Student: A histidine sits among leucines and glutamates on this helical face of a Pseudomonas DUF1090 domain-containing protein. I have that target and a nanobody to start from.

Target: MGGYANAQQGDTCEEQRAAIMNKIEHASAEGNTHKQSGLETALSYVNRYCSDRVSDKHEDRISRAESEVELRSNQLDAAIETDSPVLIKKYHAKLELALRKLEIAHGSTGQ

Starting nanobody: QVQLQESGGGLVQAGGSLRLSCAASGNIFRIILEGWYRQAPGKERELVAGIFNGRYIDYADSVKGRFTISRDNAKNTVYLQMNSLKPEDTAVYYCAVFGRPSPSSPSYKVYWGQGTQVTVSS

Predicted starting complex, target first:
């Protein structure tokens, strides 16, 4: 993969997008519209180059969803152990969302 | 292969009560959620009541105060007591369990029952 945005060989598409997006945020905060426009053009090239190359595999989606369920389950348990109503509500909501994502990952069949 | 068997659905008049049961044919391990979903025609399936990590119970806002989820560990069965039923509760109700098929499995599975129809007439 050849990314011309900031010349970083070997970076994944996600890493290249994140780096450019961070620079766009900085340029925007400074009011530097010329720098922002150039970075947005670079981002469009990275997005186009990467769009046909990367597809989330079914197994990768399931693995990521399983990892999130594990994390949110552990966070909810910790919140319950500390008897923190705010954290319980927070991590219950995040666990519920993670379980929904896992359900979707298992059910996505590419019809 | 673990299967979930729902029972207890049917036709009931508004204001009535039903109790749904969900029995598992075997063991599911490291259960993250066991509970009840429902789906009305043309609507997305929604979580109605769930027991998270065997410890935290939550309900959809639309059923709070009317529905109660419980579990009988000896019978490996989860119940949904539905009181003060409304026509808006009409749906197919599904039992669901999120857990692992064995203690050492690296993977979670989602187990679904076949669904049981609940119809609440005016």
């Amino acid at each position: 993969m050849g990314g011309y945005a900031n010349a970083q060989q070997g970076d994944t598409c996600e890493e290249q997008r994140a780096a450019i997006m961070n620079k766009i945020e900085h340029a925007s905060a400074e009011g530097n519209t010329h720098k922002q426009s150039g970075l947005e053009t670079a981002l469009s090239y990275v997005n186009r180059y990467c769009s046909d190359r990367v597809s989330d595999k079914h197994e990768d989606r399931i693995s990521r969803a399983e990892s999130e369920v594990e994390l949110r389950s552990n966070q909810l348990d910790a919140a319950i152990e500390t008897d923190s109503p705010v954290l319980i509500k927070k991590y219950h909501a995040k666990l519920e969302l993670a379980l929904r994502k896992l359900e979707i990952a298992h059910g996505s069949t590419g019809q | 292969q673990v299967q979930l068997q729902e029972s207890g659905g049917g036709l009931v008049q508004a204001g009535g009560s039903l109790r749904l049961s969900c029995a598992a044919s075997g063991n599911i391990f490291r259960i993250i959620l066991e509970g009840w979903y429902r789906q009305a025609p043309g609507k997305e399936r929604e979580l109605v009541a769930g027991i998270f990590n065997g410890r935290y119970i939550d309900y959809a806002d639309s059923v709070k105060g009317r529905f109660t989820i419980s579990r009988d560990n000896a019978k490996n069965t989860v119940y949904l007591q539905m009181n003060s039923l409304k026509p808006e509760d009409t749906a197919v109700y599904y039992c669901a369990v999120f857990g692992r098929p064995s203690p050492s499995s690296p993977s979670y599975k989602v187990y679904w029952g076949q669904g049981t129809q609940v119809t609440v007439s005016s």

How do they meet?

Tutor: All structures and binding outcomes here are computed predictions, not measurements. Numbering runs sequentially along each chain, with no antibody scheme. That histidine is target H92, and the nanobody's F52, Y56 and D58 gather around it. Nearby are hydrophobic target residues such as I88, L95 and L99, and acids such as E70, E96 and E103. Every change is in the nanobody, and each candidate is compared with the incumbent, the best design so far.

Student: So if I introduce R30→Y, R55→S and F98→H, does predicted binding go down?

Tutor: No, it holds steady. In CDR1, position 30 loses its salt bridge to target E70. In CDR2, position 55 loses those to target D77 and E81, while H98 in CDR3 keeps target L99 but leaves E103. The pose shifts and other contacts form, so those bridges seem replaceable. The starting design remains the incumbent.

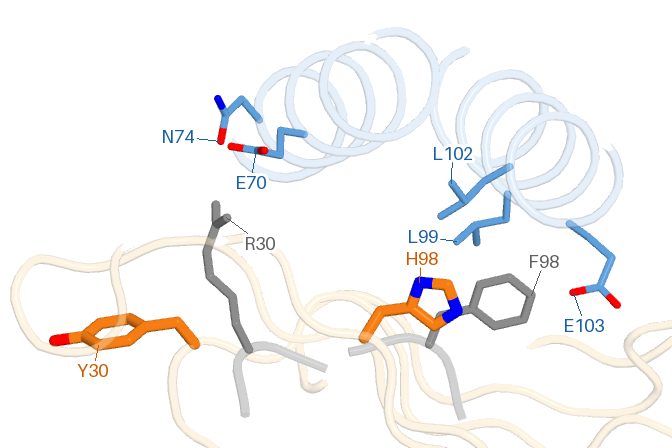
F98→H and R30→Y near target E70, L99 and E103, with old side chains gray, new ones orange and target residues blue. These views use one predicted model apiece and draw its polar contacts as dashes; only those that persist from model to model count as bonds in the text.

Student: Should F98→H alone be considered a gain-of-binding variant?

Tutor: No, predicted binding is neutral, and the change is not kept. Histidine again rests on target L99 without reaching E103, and the pose shifts. Either ring appears able to cover that leucine.

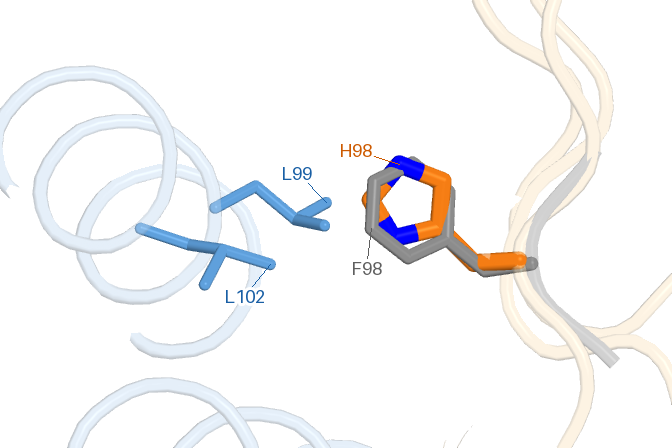
F98→H beside target L99 and L102, with the old binder laid onto the new pose.

Student: Judge the Y56→E, V110→N variant: does binding drop?

Tutor: No, it is predicted to stay level, so the incumbent stands. Y56 in CDR2 lies against target I88 and H92, whereas the glutamate meets P85. Position 110 in CDR3 goes from grazing target H106 to grazing E96. The pose is different, so this says little about glutamate in the original arrangement.

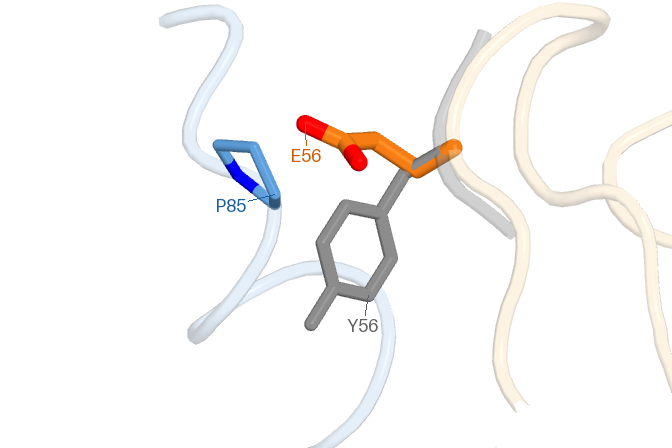
Y56→E beside target P85, with the old binder laid onto the new pose.

Student: If I introduce R30→H, D58→T and R100→W, does binding go down?

Tutor: Yes, the prediction drops sharply, with no reliable pose, and none is kept. In the incumbent, both nanobody arginines pair with target E70, and D58 in CDR2 hydrogen-bonds to target H92. Removing both positive partners of E70 may be costly, but the three changes cannot be separated.

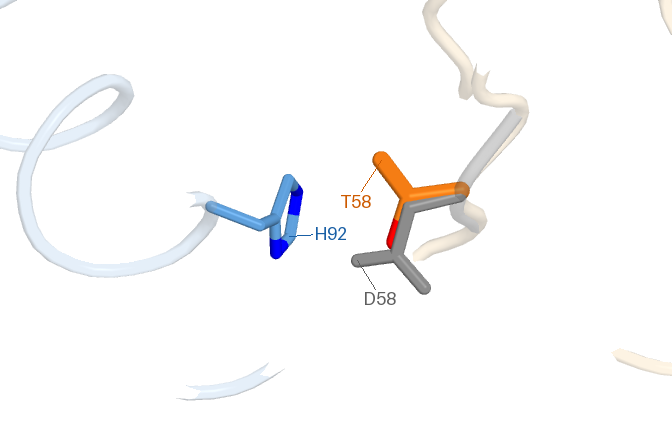
D58→T beside target H92, with the variant laid onto the earlier design's pose.

Student: Should F52→Y with D58→F count as a gain?

Tutor: Yes, it gains predicted binding and becomes the incumbent. F52 in CDR2 covers target H92, L95, E96 and L99. Tyrosine trades L99 for L76 and adds hydrogen bonds to H92 and E96. F58 gives up the aspartate's hydrogen bond but still leans on H92, and it removes a negative charge near target E96. Framework Y37 also gains a hydrogen bond to that glutamate. Added hydrogen bonding and less repulsion plausibly help, though the credit belongs to the pair.

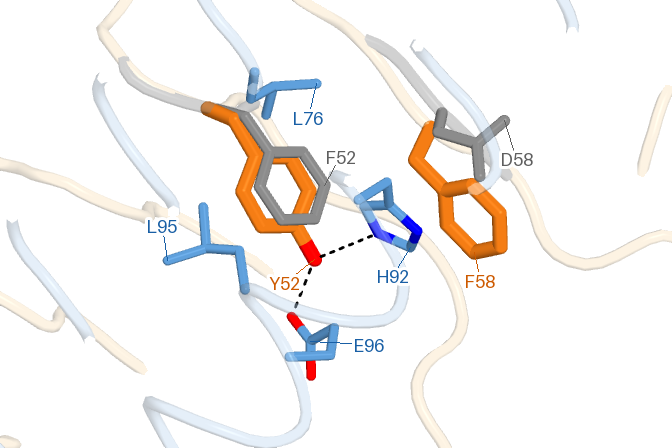
F52→Y and D58→F near target L76, H92, L95 and E96, with the old binder laid onto the new pose.

Student: Judge the Y56→H variant: does binding drop?

Tutor: Yes, it drops in the prediction, so tyrosine stays. Y56 now spans target I80, I88 and H92, while histidine reaches only I80. The nanobody's Y108 also loses target V69. In this setting, the smaller, more polar ring probably covers too little of the patch.

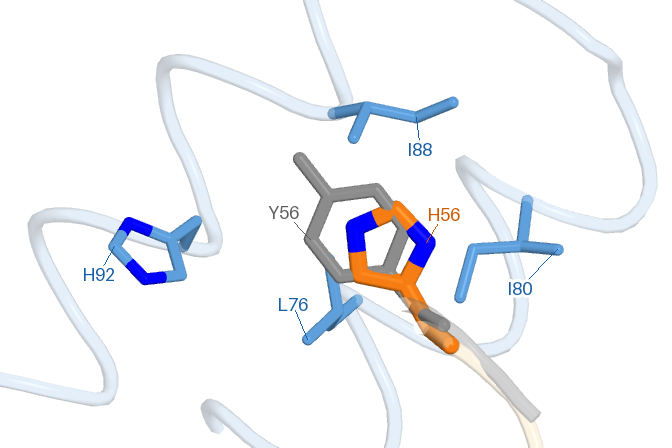
Y56→H among target L76, I80, I88 and H92.

Student: So if I introduce S107→N, does binding go down?

Tutor: No, it is expected to hold steady, and the incumbent is unchanged. This CDR3 serine hydrogen-bonds to target E66, while asparagine simply rests against it. The nanobody's R100 gains a salt bridge to target E70, so either the serine's bond matters little or its loss is offset.

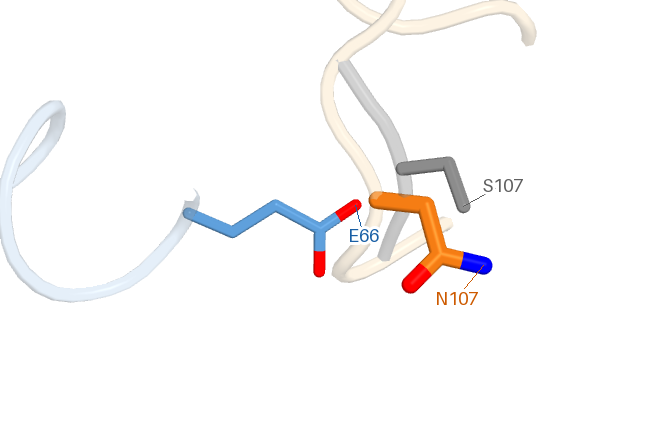
S107→N beside target E66.

Student: Should L33→N, Y52→L and S107→L be considered a gain?

Tutor: No, predicted binding falls steeply and no dependable pose emerges, so all are dropped. The changes remove the CDR1 leucine lying on target L99, the tyrosine bonded to target H92 and E96, and the serine bonded to target E66. I suspect the central tyrosine, since leucine has neither its ring nor its hydroxyl, but nothing isolates it.

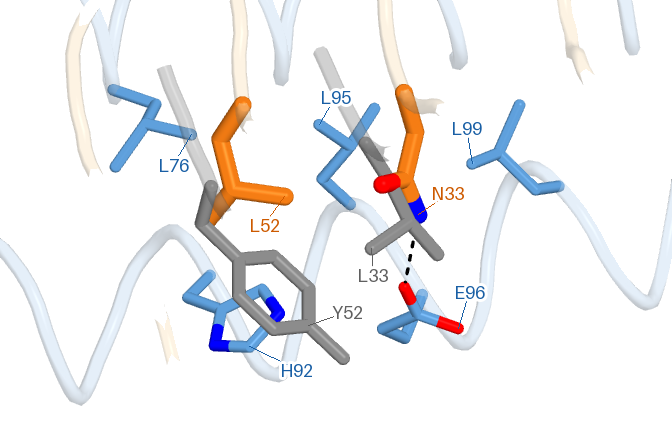
Y52→L and L33→N near target L76, H92, L95, E96 and L99.

Student: Judge the I32→L variant: does binding drop?

Tutor: No, predicted binding climbs a long way, making this the incumbent. I32 in CDR1 sits against target L95, whereas leucine only brushes V69, S73 and L99. In the framework, Y37 settles against target E96 and E44 regains a salt bridge to target R100, while nanobody L33 and V110 lose packing. The leucine's own contacts don't explain so large a gain. Moving the side chain's branch away from the backbone may let the nanobody seat better.

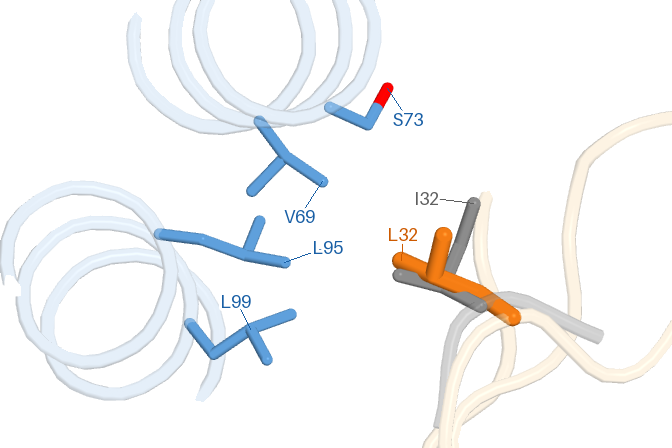
I32→L among target V69, S73, L95 and L99.

Student: If I introduce F58→S and S107→K, does binding go down?

Tutor: Yes, the modelled binding drops, and neither is kept. F58 now lies across target L76, I88 and H92. Serine touches and hydrogen-bonds to H92 but abandons both hydrophobic residues. Lysine at 107 merely skims target S63 and E66, forming no salt bridge. Lost hydrophobic coverage at 58 is the likelier cause.

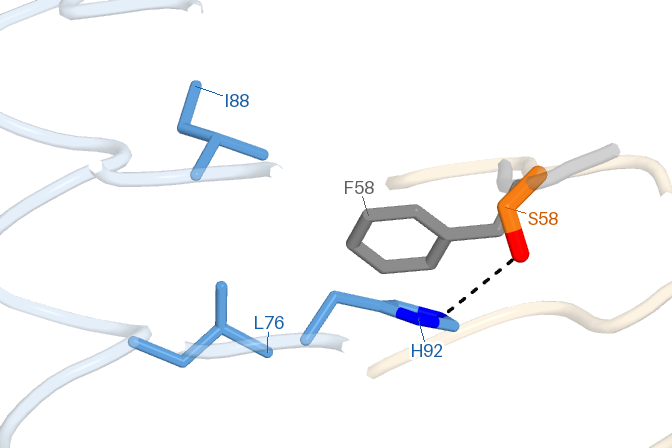
F58→S near target L76, I88 and H92.

Student: Should Y56→E with V110→I be considered a gain?

Tutor: No, it loses a great deal of predicted binding and is set aside. Glutamate keeps target I80 but loses I88, while isoleucine at 110 goes from the valine's faint touch on target L102 to packing against E103. The nanobody's N53 also loses its hydrogen bond to target D77. A charge may suit this greasy patch poorly. The earlier E56 candidate, predicted to be neutral, sits in another pose.

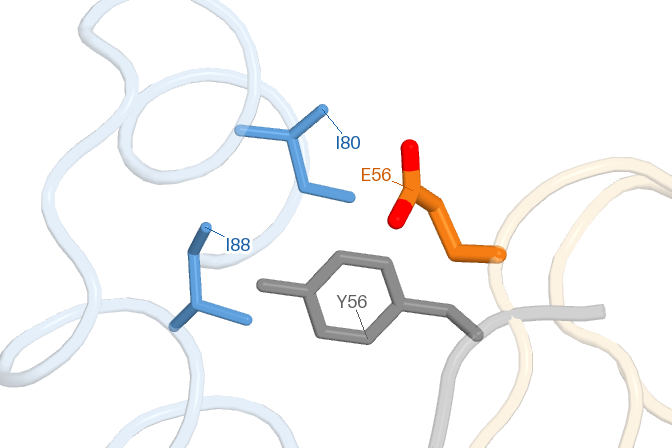
Y56→E beside target I80 and I88.

Student: Judge the L33→S, Y56→L variant: does binding drop?

Tutor: Yes, the prediction drops heavily, so the incumbent stays. Serine, like L33, hardly reaches target E96 and L99. Leucine at 56 leaves target I80 but meets L76, I88 and H92. Nanobody Y52 swaps a hydrogen bond to the backbone of target S73 for bonds to H92 and E96, and framework contacts with target E96 and R100 are lost. These mixed exchanges don't clearly explain the size of the loss.

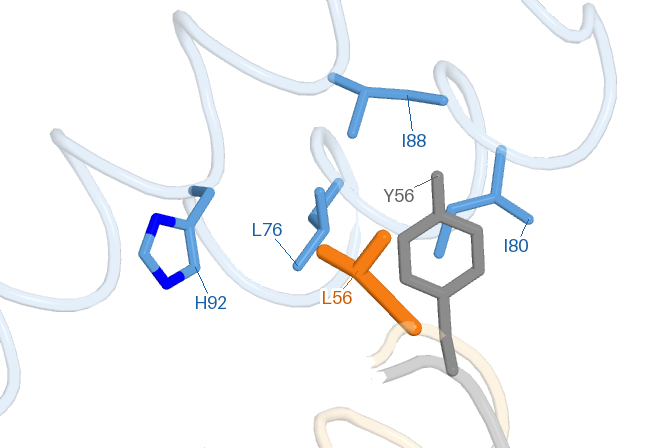
Y56→L among target L76, I80, I88 and H92.

Student: So if I introduce Y56→Q and S107→L, does binding go down?

Tutor: Yes, it is predicted to drop severely, without a trustworthy pose, and neither change is kept. Glutamine replaces the ring covering target I80 and I88, and leucine replaces a serine at the edge of target E66. Losing the ring may be responsible, but both candidates with L107 lack a settled pose, so it is also suspect.

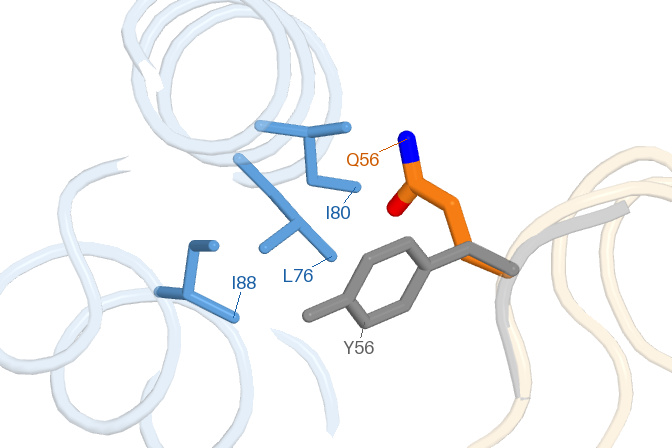
Y56→Q near target L76, I80 and I88, with the variant laid onto the earlier design's pose.

Student: Should L33→Q, Y56→H and F98→H be considered a gain?

Tutor: Yes, predicted binding improves, and this becomes the incumbent. Where L33 only grazes target E96 and L99, glutamine hydrogen-bonds to H92 and E96, its amide being able both to donate and to accept. H56 keeps target I80 but loses I88, H98 stays on target L99, and framework W112 loses a hydrogen bond to target E103. On earlier incumbents, Y56→H alone is unfavorable and F98→H neutral, which points toward Q33 without isolating it.

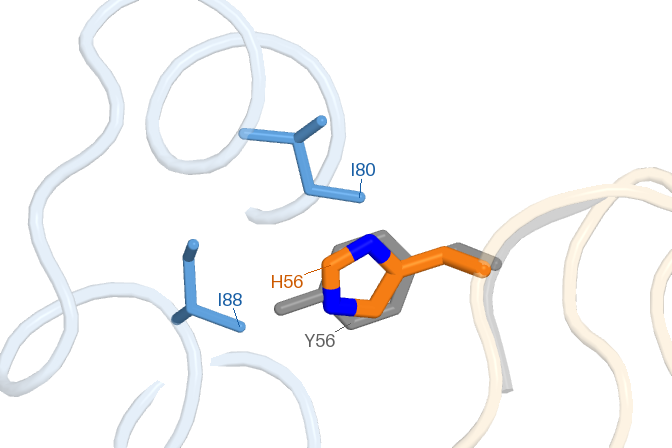
Y56→H beside target I80 and I88.

Student: Judge the F29→S, S105→T, S107→G variant: does binding drop?

Tutor: No, it holds steady in the prediction, and the incumbent stands. Position 29 in CDR1 and position 105 in CDR3 make no lasting target contact before or after, and 107 stays at the fringe of target E66. Nanobody Y108 loses target L102 at no evident cost.

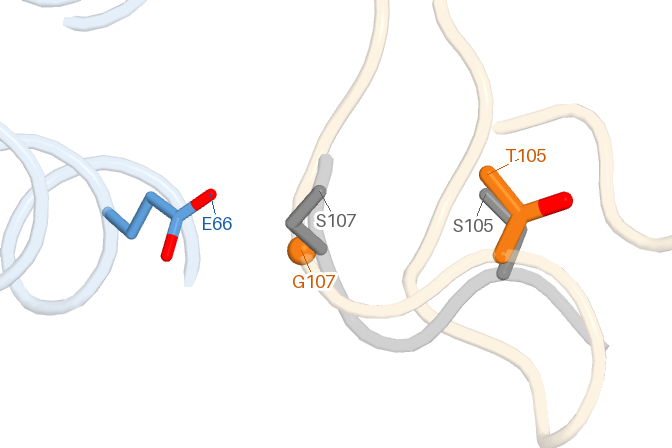
S107→G and S105→T, with target E66.

Student: If I introduce R55→D and S107→G, does binding go down?

Tutor: No, predicted binding stays level, so neither is adopted. Nanobody R55 no longer holds its starting salt bridges, and aspartate finds no partner either, which probably explains why reversing the charge is tolerated. Glycine, like serine, just skirts target E66.

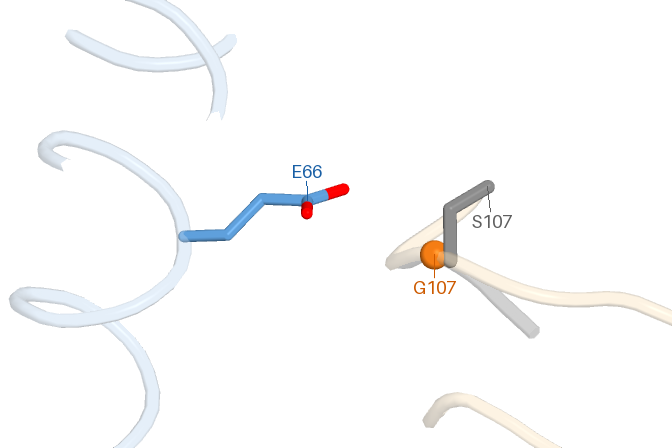
S107→G beside target E66.

Student: Should Y108→N be considered a gain?

Tutor: No, it loses predicted binding, and tyrosine is retained. Y108 in CDR3 lies across target E66, V69 and L102, with its backbone hydrogen-bonded to E66. Asparagine keeps only L102. The large ring seems to bridge these helices and may position the backbone for that bond.

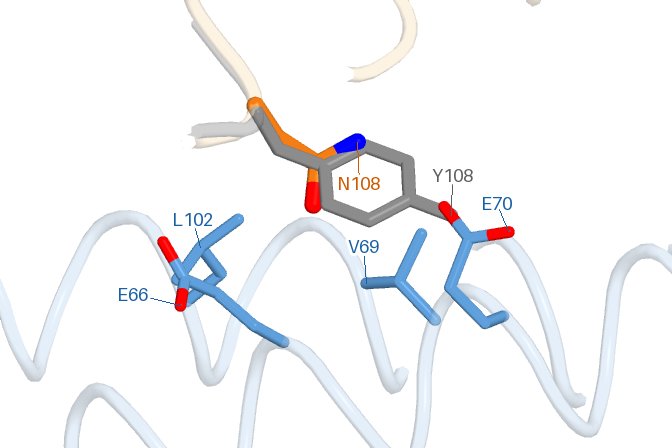
Y108→N among target E66, V69, E70 and L102.

Student: Judge the F29→S, S107→G, K109→Y variant: does binding drop?

Tutor: No, it is computed to hold steady, leaving the incumbent in place. Neither 29 nor CDR3 position 109 engages the target steadily with either side chain, and 107 remains marginal to target E66. Nanobody Y108 again lets go of target L102, suggesting that its E66 and V69 contacts matter more.

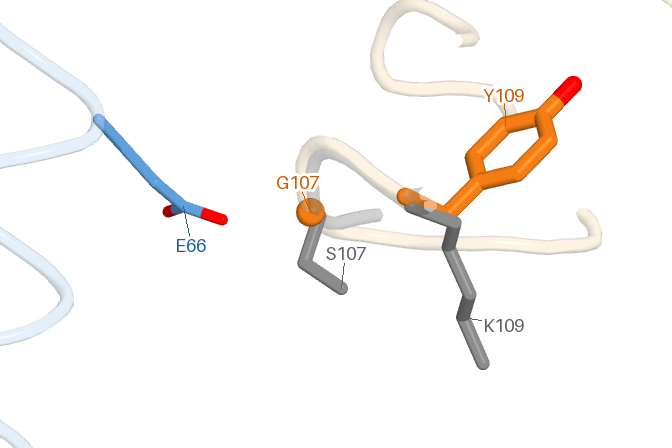
S107→G and K109→Y, with target E66.

Student: Which design is best overall?

Tutor: The one carrying I32→L, L33→Q, F52→Y, Y56→H, D58→F and F98→H. Its modelled interface is confident, and it is predicted to bind far better than the start.

Final nanobody: QVQLQESGGGLVQAGGSLRLSCAASGNIFRILQEGWYRQAPGKERELVAGIYNGRHIFYADSVKGRFTISRDNAKNTVYLQMNSLKPEDTAVYYCAVHGRPSPSSPSYKVYWGQGTQVTVSS

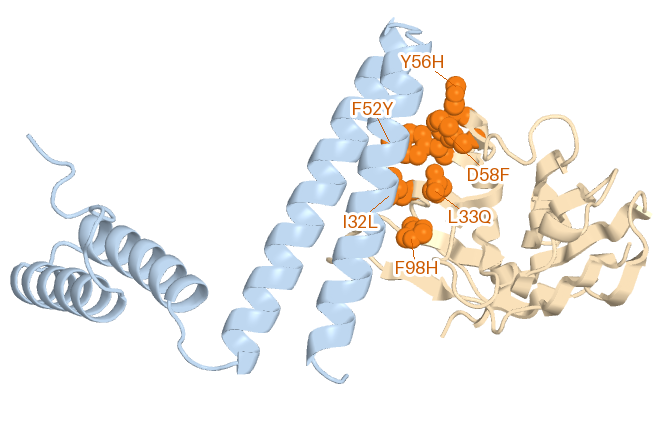
The whole final complex, with the target pale blue, the binder pale orange and side chains that differ from the start as orange spheres.

Student: What does this target want from a binder?

Tutor: The predictions favor rings over its hydrophobic patches, with neutral hydrogen-bonding groups alongside. Nanobody Y52 covers target L76, I80 and L95 and bonds to D77 and the S73 backbone. F58 covers target L76, I88 and H92, and Y108 lies across target E66, V69 and L102. Nanobody Q33 bonds to target H92 and E96, with Y37 also serving E96 and N53 serving D77. Leucine is favored over isoleucine at nanobody position 32, and either phenylalanine or histidine at 98 suits target L99. Salt bridges join framework R45 and D61 to target E103 and K89.

Nanobody positions 29, 55, 105 and 109 look tolerant, as does 107 with glycine or asparagine. The predictions argue against small polar side chains at 58 and 108 and, less certainly because other changes come with them, against leucine at 52 or 107 and against giving up the ring at 56 beside target I80.